The target is a DUF2963 domain-containing protein from Candidatus Phytoplasma solani, or possibly one domain of it: MQKAKEYQTTYYQPDGTTVDYITEFDPSTRKIVKATIFQQDGTTVDSISDFDPSTGEPVKTTTYQDDGTTVDFISDFDPSTGELVKTTFYQSDGTIFDIINF

The starting binder is a nanobody (VHH): QVQLQESGGGVVGPGGSLRLACAFSGRTDGILIVAWFRQTPGEERDFVAAILLSSDITSYGDFVEGRFTITRDNAKNTVNLQMNFLKPEDTADYYCAAMMLREFFVSEFYWGQGTQVTVSS

The predicted pose of the binder on its target:
Amino acid sequence: MQKAKEYQTTYYQPDGTTVDYITEFDPSTRKIVKATIFQQDGTTVDSISDFDPSTGEPVKTTTYQDDGTTVDFISDFDPSTGELVKTTFYQSDGTIFDIINF
Amino acid sequence: QVQLQESGGGVVGPGGSLRLACAFSGRTDGILIVAWFRQTPGEERDFVAAILLSSDITSYGDFVEGRFTITRDNAKNTVNLQMNFLKPEDTADYYCAAMMLREFFVSEFYWGQGTQVTVSS
């Protein structure tokens, strides 16, 4: 068990047994550092959100295709404002095909 | 639960203009981005334009080269794409998409059905 996973909470879908998402927290600040969101099956990843461990502000959200491993798009946030600054779309081979910059 | 409907596609000659509209209905609270993409059969989707609804900041694909303008109309719950100086290479199905934020800034894109733009010489 890694030290970062000692501060982890699992949340379940209404059936009480199928995982919905898992949150991870920084042990010293107790702010969220990661959220892993699962598809309806409770095992295939839908998306992962990363947060600044000192402030708890969003940094990046990665959304996967249905296979749970191939990146579909990544959204980047400004850590000082929490505002969306970029979304990058990926092809199935892992190369970038579109970027939306704000 | 958000529903998107494109309209305004059609056939025009080179140098012509079209105005596409993307109408939102259903759960429209929480939409952060509305974007337009285009696709021709057998090719990858291309980013056309986007608007960030919190601030009205806009973004355009490089091929747009100042020819298109994305705007929002809050009274009609629409986002519009004014397309000027159309070229044959702009021929494609045009799709609008909305990005919704859920808890933990998890995001999800919702897509319309598309509207065809044909620029014939």

Residues are numbered sequentially along each chain, not by an antibody scheme. All structures and changes in binding described here come from computation, not experiment.

The site lies mostly on the target's beta strands, which expose aromatic and aliphatic side chains among small serines and threonines. The binder's CDR3 loop covers much of it: Phe104 and Phe105 lie around target Phe51, Phe109 meets target Phe73 and Phe89, and Arg102 pairs with target Asp46. CDR1 and CDR2 gather around target Leu84, Ile100 and Phe102. The framework also takes part, with binder Phe37 against target Phe89 and binder Phe47 against target Asp98 and Ile100.

Each trial modifies the running best, initially the starting binder.

## Trial 1: positions 32 and 109

With glycine in place of Leu32 in CDR1 and leucine in place of Phe109 in CDR3, predicted affinity decreases. Glycine gives up the contact with target Leu84, while Leu109 keeps target Phe73 but loses Phe89. Both substitutions remove nonpolar surface, and either could be responsible.

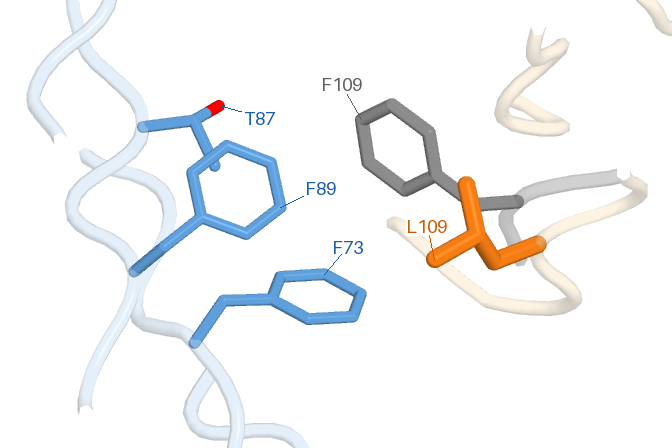
Leucine in place of binder Phe109 beside target Phe73, Thr87 and Phe89, with the old side chain gray, the new one orange and target residues blue. Dashes in these pictures mark polar contacts in a single prediction; the discussion ignores those that don't recur across predictions.

## Trial 2: positions 50 and 105

Glutamine in place of Ala50 in CDR2, together with tyrosine in place of Phe105 in CDR3, is computed to be strongly unfavorable. Originally, Ala50 touches target Ile100 and Phe102, and Phe105 lies against target Phe51, Pro58 and Phe77. The variant cannot be placed reliably. Both substitutions bring bulk and polarity to hydrophobic patches, a plausible cause that cannot be pinned on either.

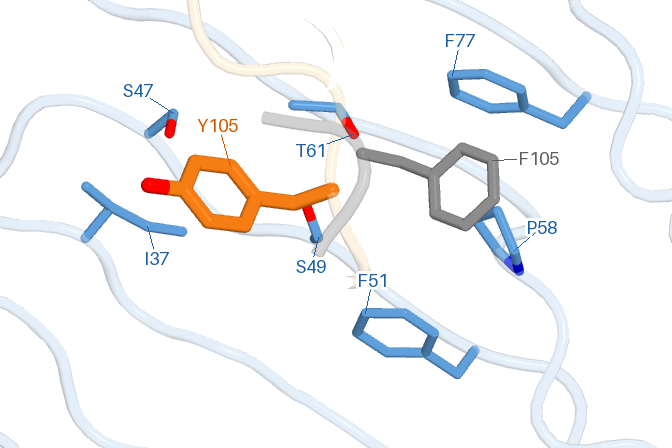
Tyrosine in place of binder Phe105, with target residues including Phe51, Pro58 and Phe77.

## Trial 3: position 103

Predicted affinity decreases with valine in place of Glu103 in CDR3. Valine rests on target Tyr21, which glutamate only grazes, and binder Arg102 gains a salt bridge to target Asp20. However, binder Phe104 loses its backbone hydrogen bond to target Ser49, which may outweigh those gains.

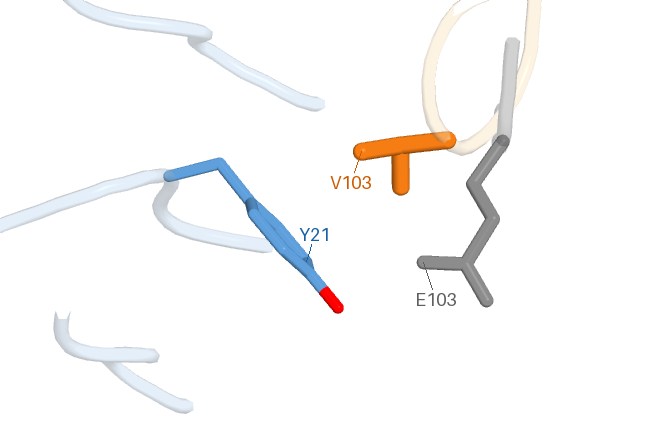
Valine in place of binder Glu103, beside target Tyr21.

## Trial 4: position 105

Tryptophan in place of Phe105 leaves predicted affinity about the same. The larger ring keeps the contacts with target Phe51, Pro58 and Phe77, and the backbone hydrogen bond to target Thr61 survives, although binder Phe104 loses target Phe51. This patch seems to accept a bigger aromatic without rewarding it.

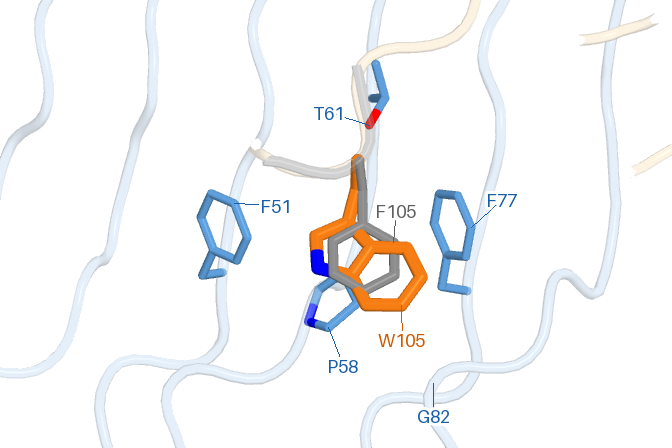
Tryptophan in place of binder Phe105, near target Phe51, Pro58, Thr61 and Phe77.

## Trial 5: position 57

In CDR2, threonine in place of Ile57 is computed to be roughly neutral. Both residues touch target Phe102, and binder Leu52 picks up target Leu84. Threonine retains a branched shape and a methyl group, which may be all this contact needs.

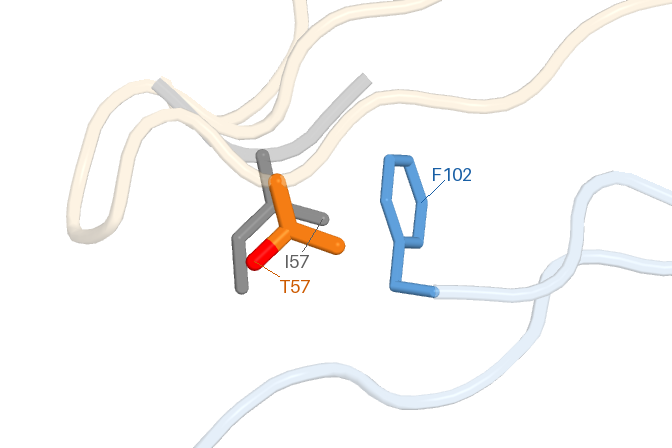
Threonine in place of binder Ile57, beside target Phe102.

## Trial 6: position 57

Predicted affinity hardly moves with valine in place of Ile57. Though one carbon smaller, valine still reaches target Phe102, suggesting that the extra carbon contributes little. The starting binder remains the running best.

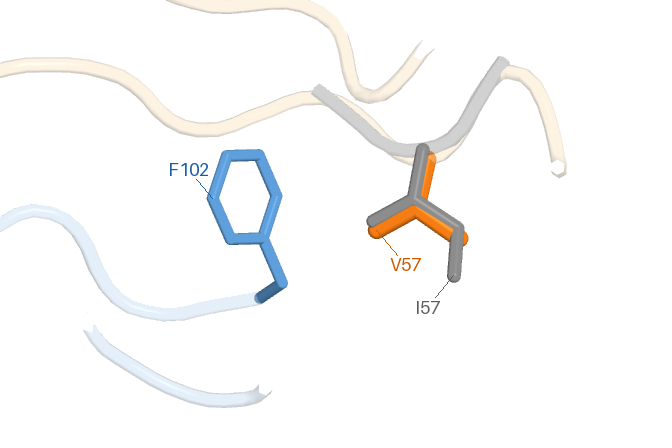
Valine in place of binder Ile57, beside target Phe102.

## Trial 7: position 103

With lysine in place of Glu103, predicted affinity increases. Lysine lies against target Tyr21, but so does valine in trial 3, so that contact alone is an unlikely explanation. Charge fits better: near target Asp20, lysine turns a potential repulsion into an attraction, which valine cannot supply. Lys103 is carried forward.

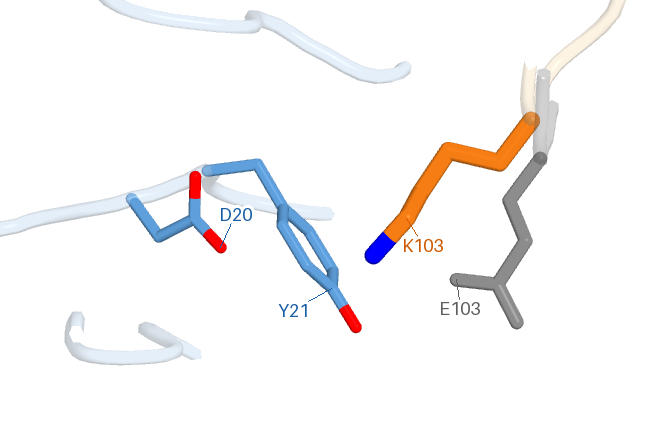
Lysine in place of binder Glu103, near target Asp20 and Tyr21.

## Trial 8: positions 104 and 105

Tryptophan in place of Phe104 and leucine in place of Phe105 sharply decrease predicted affinity. In the running best, Phe104 nestles among target Tyr21, Thr23, Ile32, Ala35, Ile37 and Phe51, with Phe105 on the adjoining patch. No trustworthy arrangement emerges for the variant. Crowding at 104, loss of the ring at 105, or both could be at work.

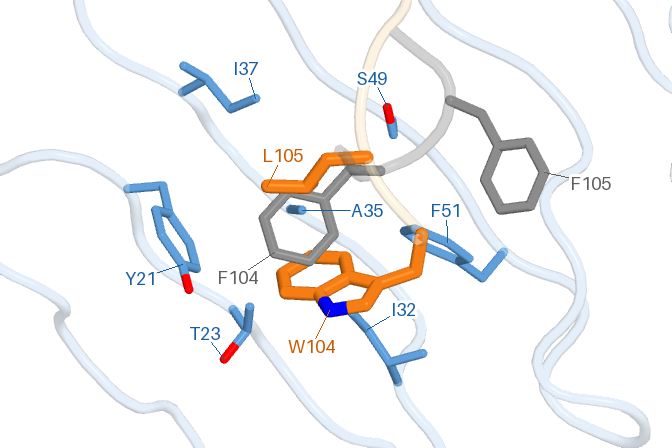
Tryptophan in place of binder Phe104 and leucine in place of Phe105, near target Tyr21, Ala35, Ile37 and Phe51.

## Trial 9: position 106

Alanine in place of Val106 in CDR3 is computed to be favorable. Valine presses on target Ser47, whereas alanine only brushes target Ile37, Ser47, Ser49 and Thr61. Binder Arg102 regains its salt bridge to target Asp46, while binder Ser107 loses contacts with target Phe73 and Ser75. The contacts give no clear explanation, though a smaller residue may let the loop settle more comfortably. Ala106 joins the running best.

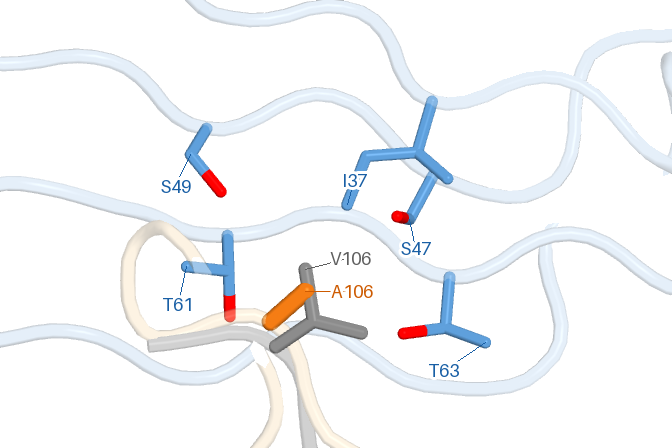
Alanine in place of binder Val106, near target Ile37, Ser47, Ser49 and Thr61.

## Trial 10: positions 57 and 104

Leucine in place of both Ile57 and Phe104 leaves predicted affinity essentially unchanged. Leu57 still touches target Phe102. Leu104 covers less than the ring does, but keeps target Tyr21, Ala35 and the backbone hydrogen bond to Ser49. Gains elsewhere, including a backbone hydrogen bond from binder Phe105 to target Thr61, may compensate. Neither substitution is kept.

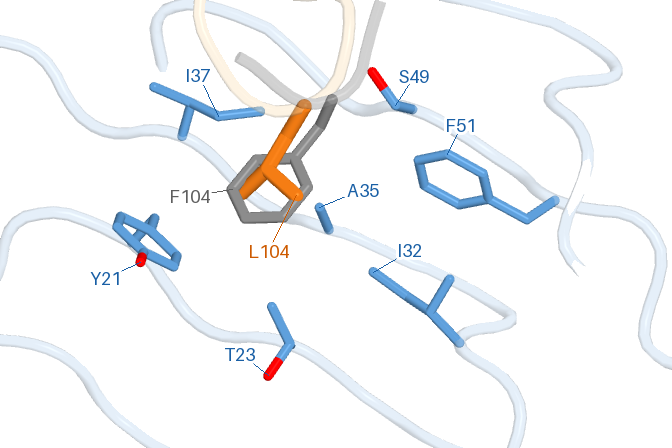
Leucine in place of binder Phe104, near target Tyr21, Ala35, Ser49 and Phe51.

## Trial 11: position 33

Predicted affinity decreases steeply with aspartate in place of Ile33 in CDR1. Isoleucine sits against target Leu84 and Phe102, while the variant has no dependable bound position. Burying a carboxylate against these nonpolar residues would strip away its water without offering a partner, which probably explains the loss.

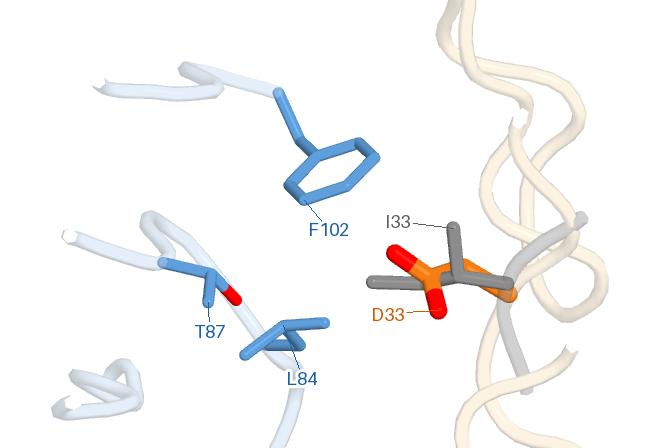
Aspartate in place of binder Ile33, near target Leu84, Thr87 and Phe102.

## Trial 12: positions 59 and 109

Combining glycine in place of Ser59 in CDR2 with leucine in place of Phe109 is computed to be unfavorable. Glycine loses serine's hydrogen bond to the backbone of target Asn101 and its contact with target Phe102. Leu109 holds target Phe73 and Phe89 but drops Thr87. As in trial 1, Leu109 has a companion substitution, so its own cost is unknown.

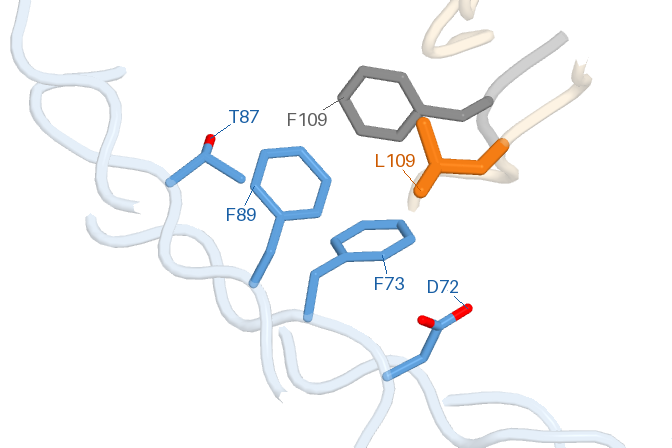
Leucine in place of binder Phe109, near target Phe73, Thr87 and Phe89.

## Trial 13: positions 32 and 59

Aspartate in place of Leu32 and glycine in place of Ser59 bring a large decrease in predicted affinity. Leu32 ordinarily touches target Leu84, and Ser59 bonds to the backbone of target Asn101. The variant's placement is too uncertain to read contacts from. A charge near the hydrophobic patch may compound the loss of the serine hydroxyl.

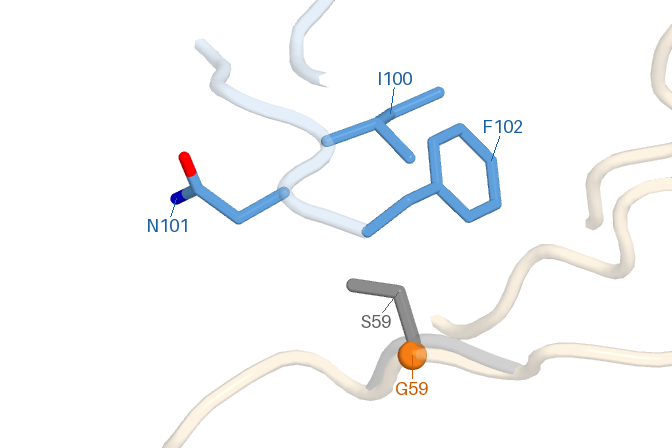
Glycine in place of binder Ser59, with the variant laid onto the earlier design's pose near target Ile100, Asn101 and Phe102.

## Trial 14: position 57

Valine in place of Ile57, now alongside Lys103 and Ala106, is computed to be about neutral. The contact with target Phe102 persists, as it does with threonine and leucine. The position appears tolerant, and Ile57 stays.

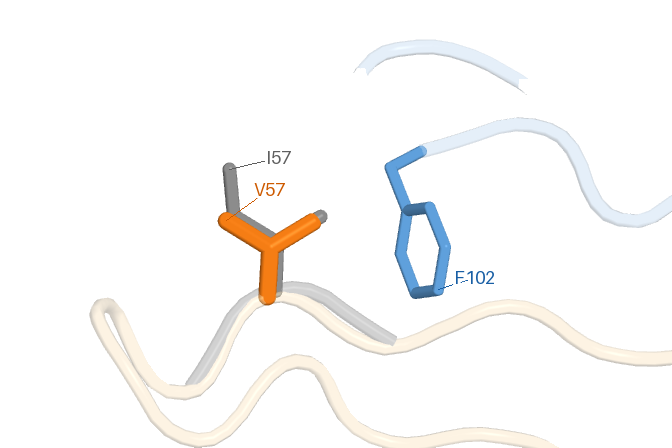
Valine in place of binder Ile57, next to target Phe102.

## Trial 15: position 105

With isoleucine in place of Phe105, predicted affinity decreases. Isoleucine meets target Ser49 and Thr61 instead of Phe51, Pro58 and Phe77, and binder Phe104 loses its backbone hydrogen bond to target Ser49. Since tryptophan is tolerated here, the patch seems to need the reach and flat face of a ring, beyond simple hydrophobicity.

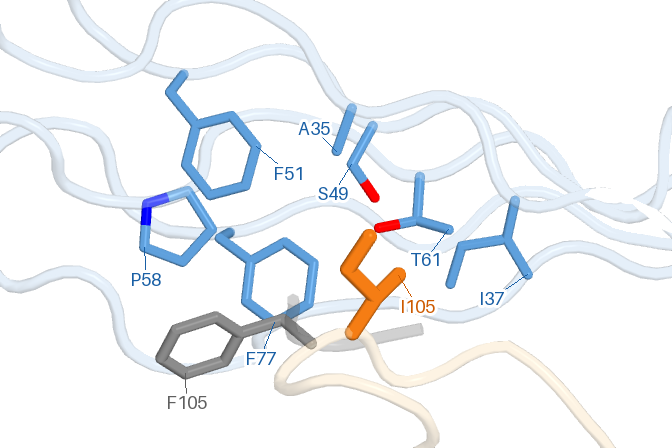
Isoleucine in place of binder Phe105, near target Ser49, Phe51, Pro58, Thr61 and Phe77.

## Trial 16: positions 99 and 107

Leucine in place of Met99 and valine in place of Ser107, both in CDR3, increase predicted affinity. The old residues only skim the target, whereas both new ones lean on target Phe73. Elsewhere, binder Ser54 gains a hydrogen bond to target Glu83, binder Ile33 and Phe104 shed some contacts, and binder Asp46 nears the like-charged target Asp98. Better burial of target Phe73 plausibly outweighs the drawbacks, though neither substitution can be credited alone. Both are carried forward.

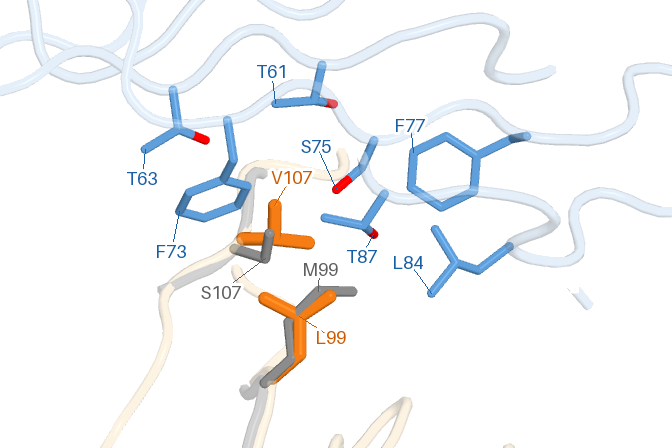
Valine in place of binder Ser107 and leucine in place of Met99, near target Thr63, Phe73, Ser75 and Leu84.

## Trial 17: position 109

Tryptophan in place of Phe109 makes little difference to predicted affinity. It keeps target Phe73 and Phe89 and extends to Thr87 and Ile100. Meanwhile, binder Phe47 loses its packing against target Asp98, and binder Ala50 loses target Ile100, so the changes may cancel. Phe109 stays.

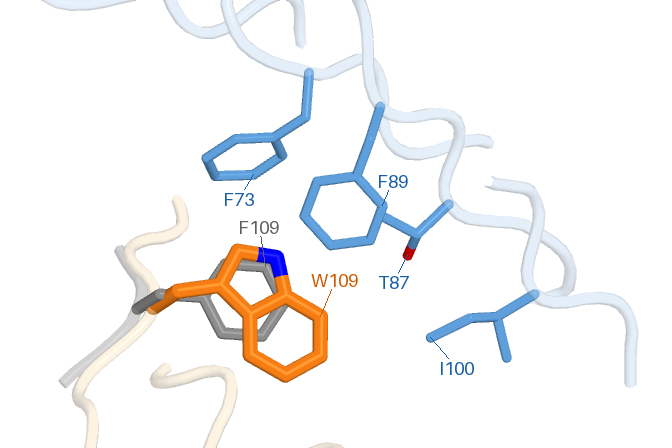
Tryptophan in place of binder Phe109, near target Phe73, Thr87, Phe89 and Ile100.

## Trial 18: position 59

Glutamate in place of Ser59 is computed to be highly unfavorable. It touches target Ile100 and Asn101 but loses the hydrogen bond to the Asn101 backbone and the contact with target Phe102. Longer, charged and unable to donate a side-chain hydrogen bond, glutamate is probably a poor substitute for a small hydroxyl on this acidic target.

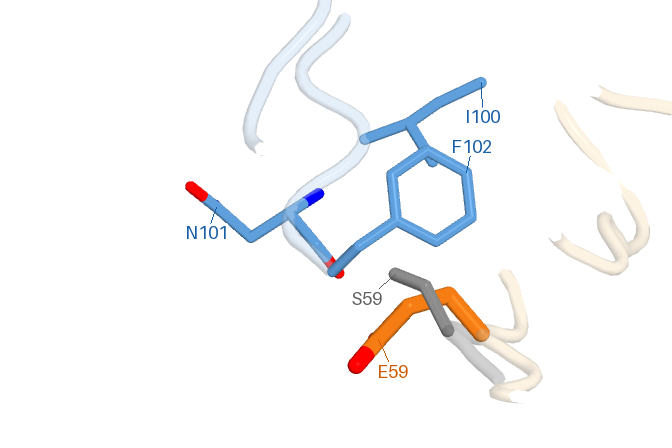
Glutamate in place of binder Ser59, near target Ile100, Asn101 and Phe102.

## Trial 19: position 99

With valine in place of Leu99, predicted affinity decreases greatly. The shorter side chain no longer reaches target Phe73 and finds no other stable partner. Binder Ala50 also loses target Ile100 and Phe102, and binder Leu52 loses target Leu84. Despite some new contacts elsewhere, leucine's length appears important, perhaps also for seating CDR2.

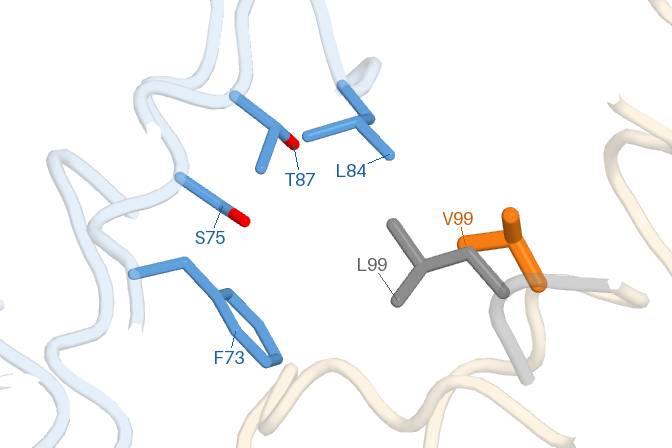
Valine in place of binder Leu99, near target Phe73, Ser75, Leu84 and Thr87.

## The overall best and what the target wants

The best design is the one from trial 16: QVQLQESGGGVVGPGGSLRLACAFSGRTDGILIVAWFRQTPGEERDFVAAILLSSDITSYGDFVEGRFTITRDNAKNTVNLQMNFLKPEDTADYYCAALMLRKFFAVEFYWGQGTQVTVSS

It carries leucine in place of Met99, lysine in place of Glu103, alanine in place of Val106 and valine in place of Ser107. Its predicted affinity is far higher than the starting binder's, and its interface is modelled with confidence, including a salt bridge from binder Lys103 to target Asp20.

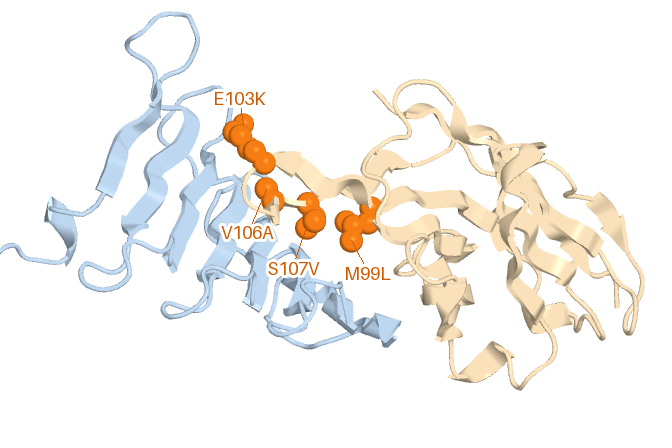
The whole final complex, with the target pale blue, the binder pale orange and side chains that differ from the start as orange spheres.

The predictions favor a hydrophobic CDR3 with positive charges, Arg102 and Lys103, facing target Asp46 and Asp20. Binder position 105 prefers phenylalanine or tryptophan against target Phe51, Pro58 and Phe77. Position 104 suits a sizeable nonpolar residue that preserves the backbone hydrogen bond to target Ser49, while 106 does better small. Around target Phe73, the favored combination is Leu99, Val107 and an aromatic ring at 109.

Outside CDR3, the predictions favor keeping binder positions 32, 33 and 50 nonpolar and retaining Ser59 for its hydrogen bond, while 57 is forgiving. They argue against acidic residues at 33 or 59, valine at 99 or 103, and isoleucine at 105. Aspartate at 32, glutamine at 50, glycine at 32 or 59, tryptophan at 104, tyrosine or leucine at 105 and leucine at 109 also call for caution, though each appears only in paired substitutions.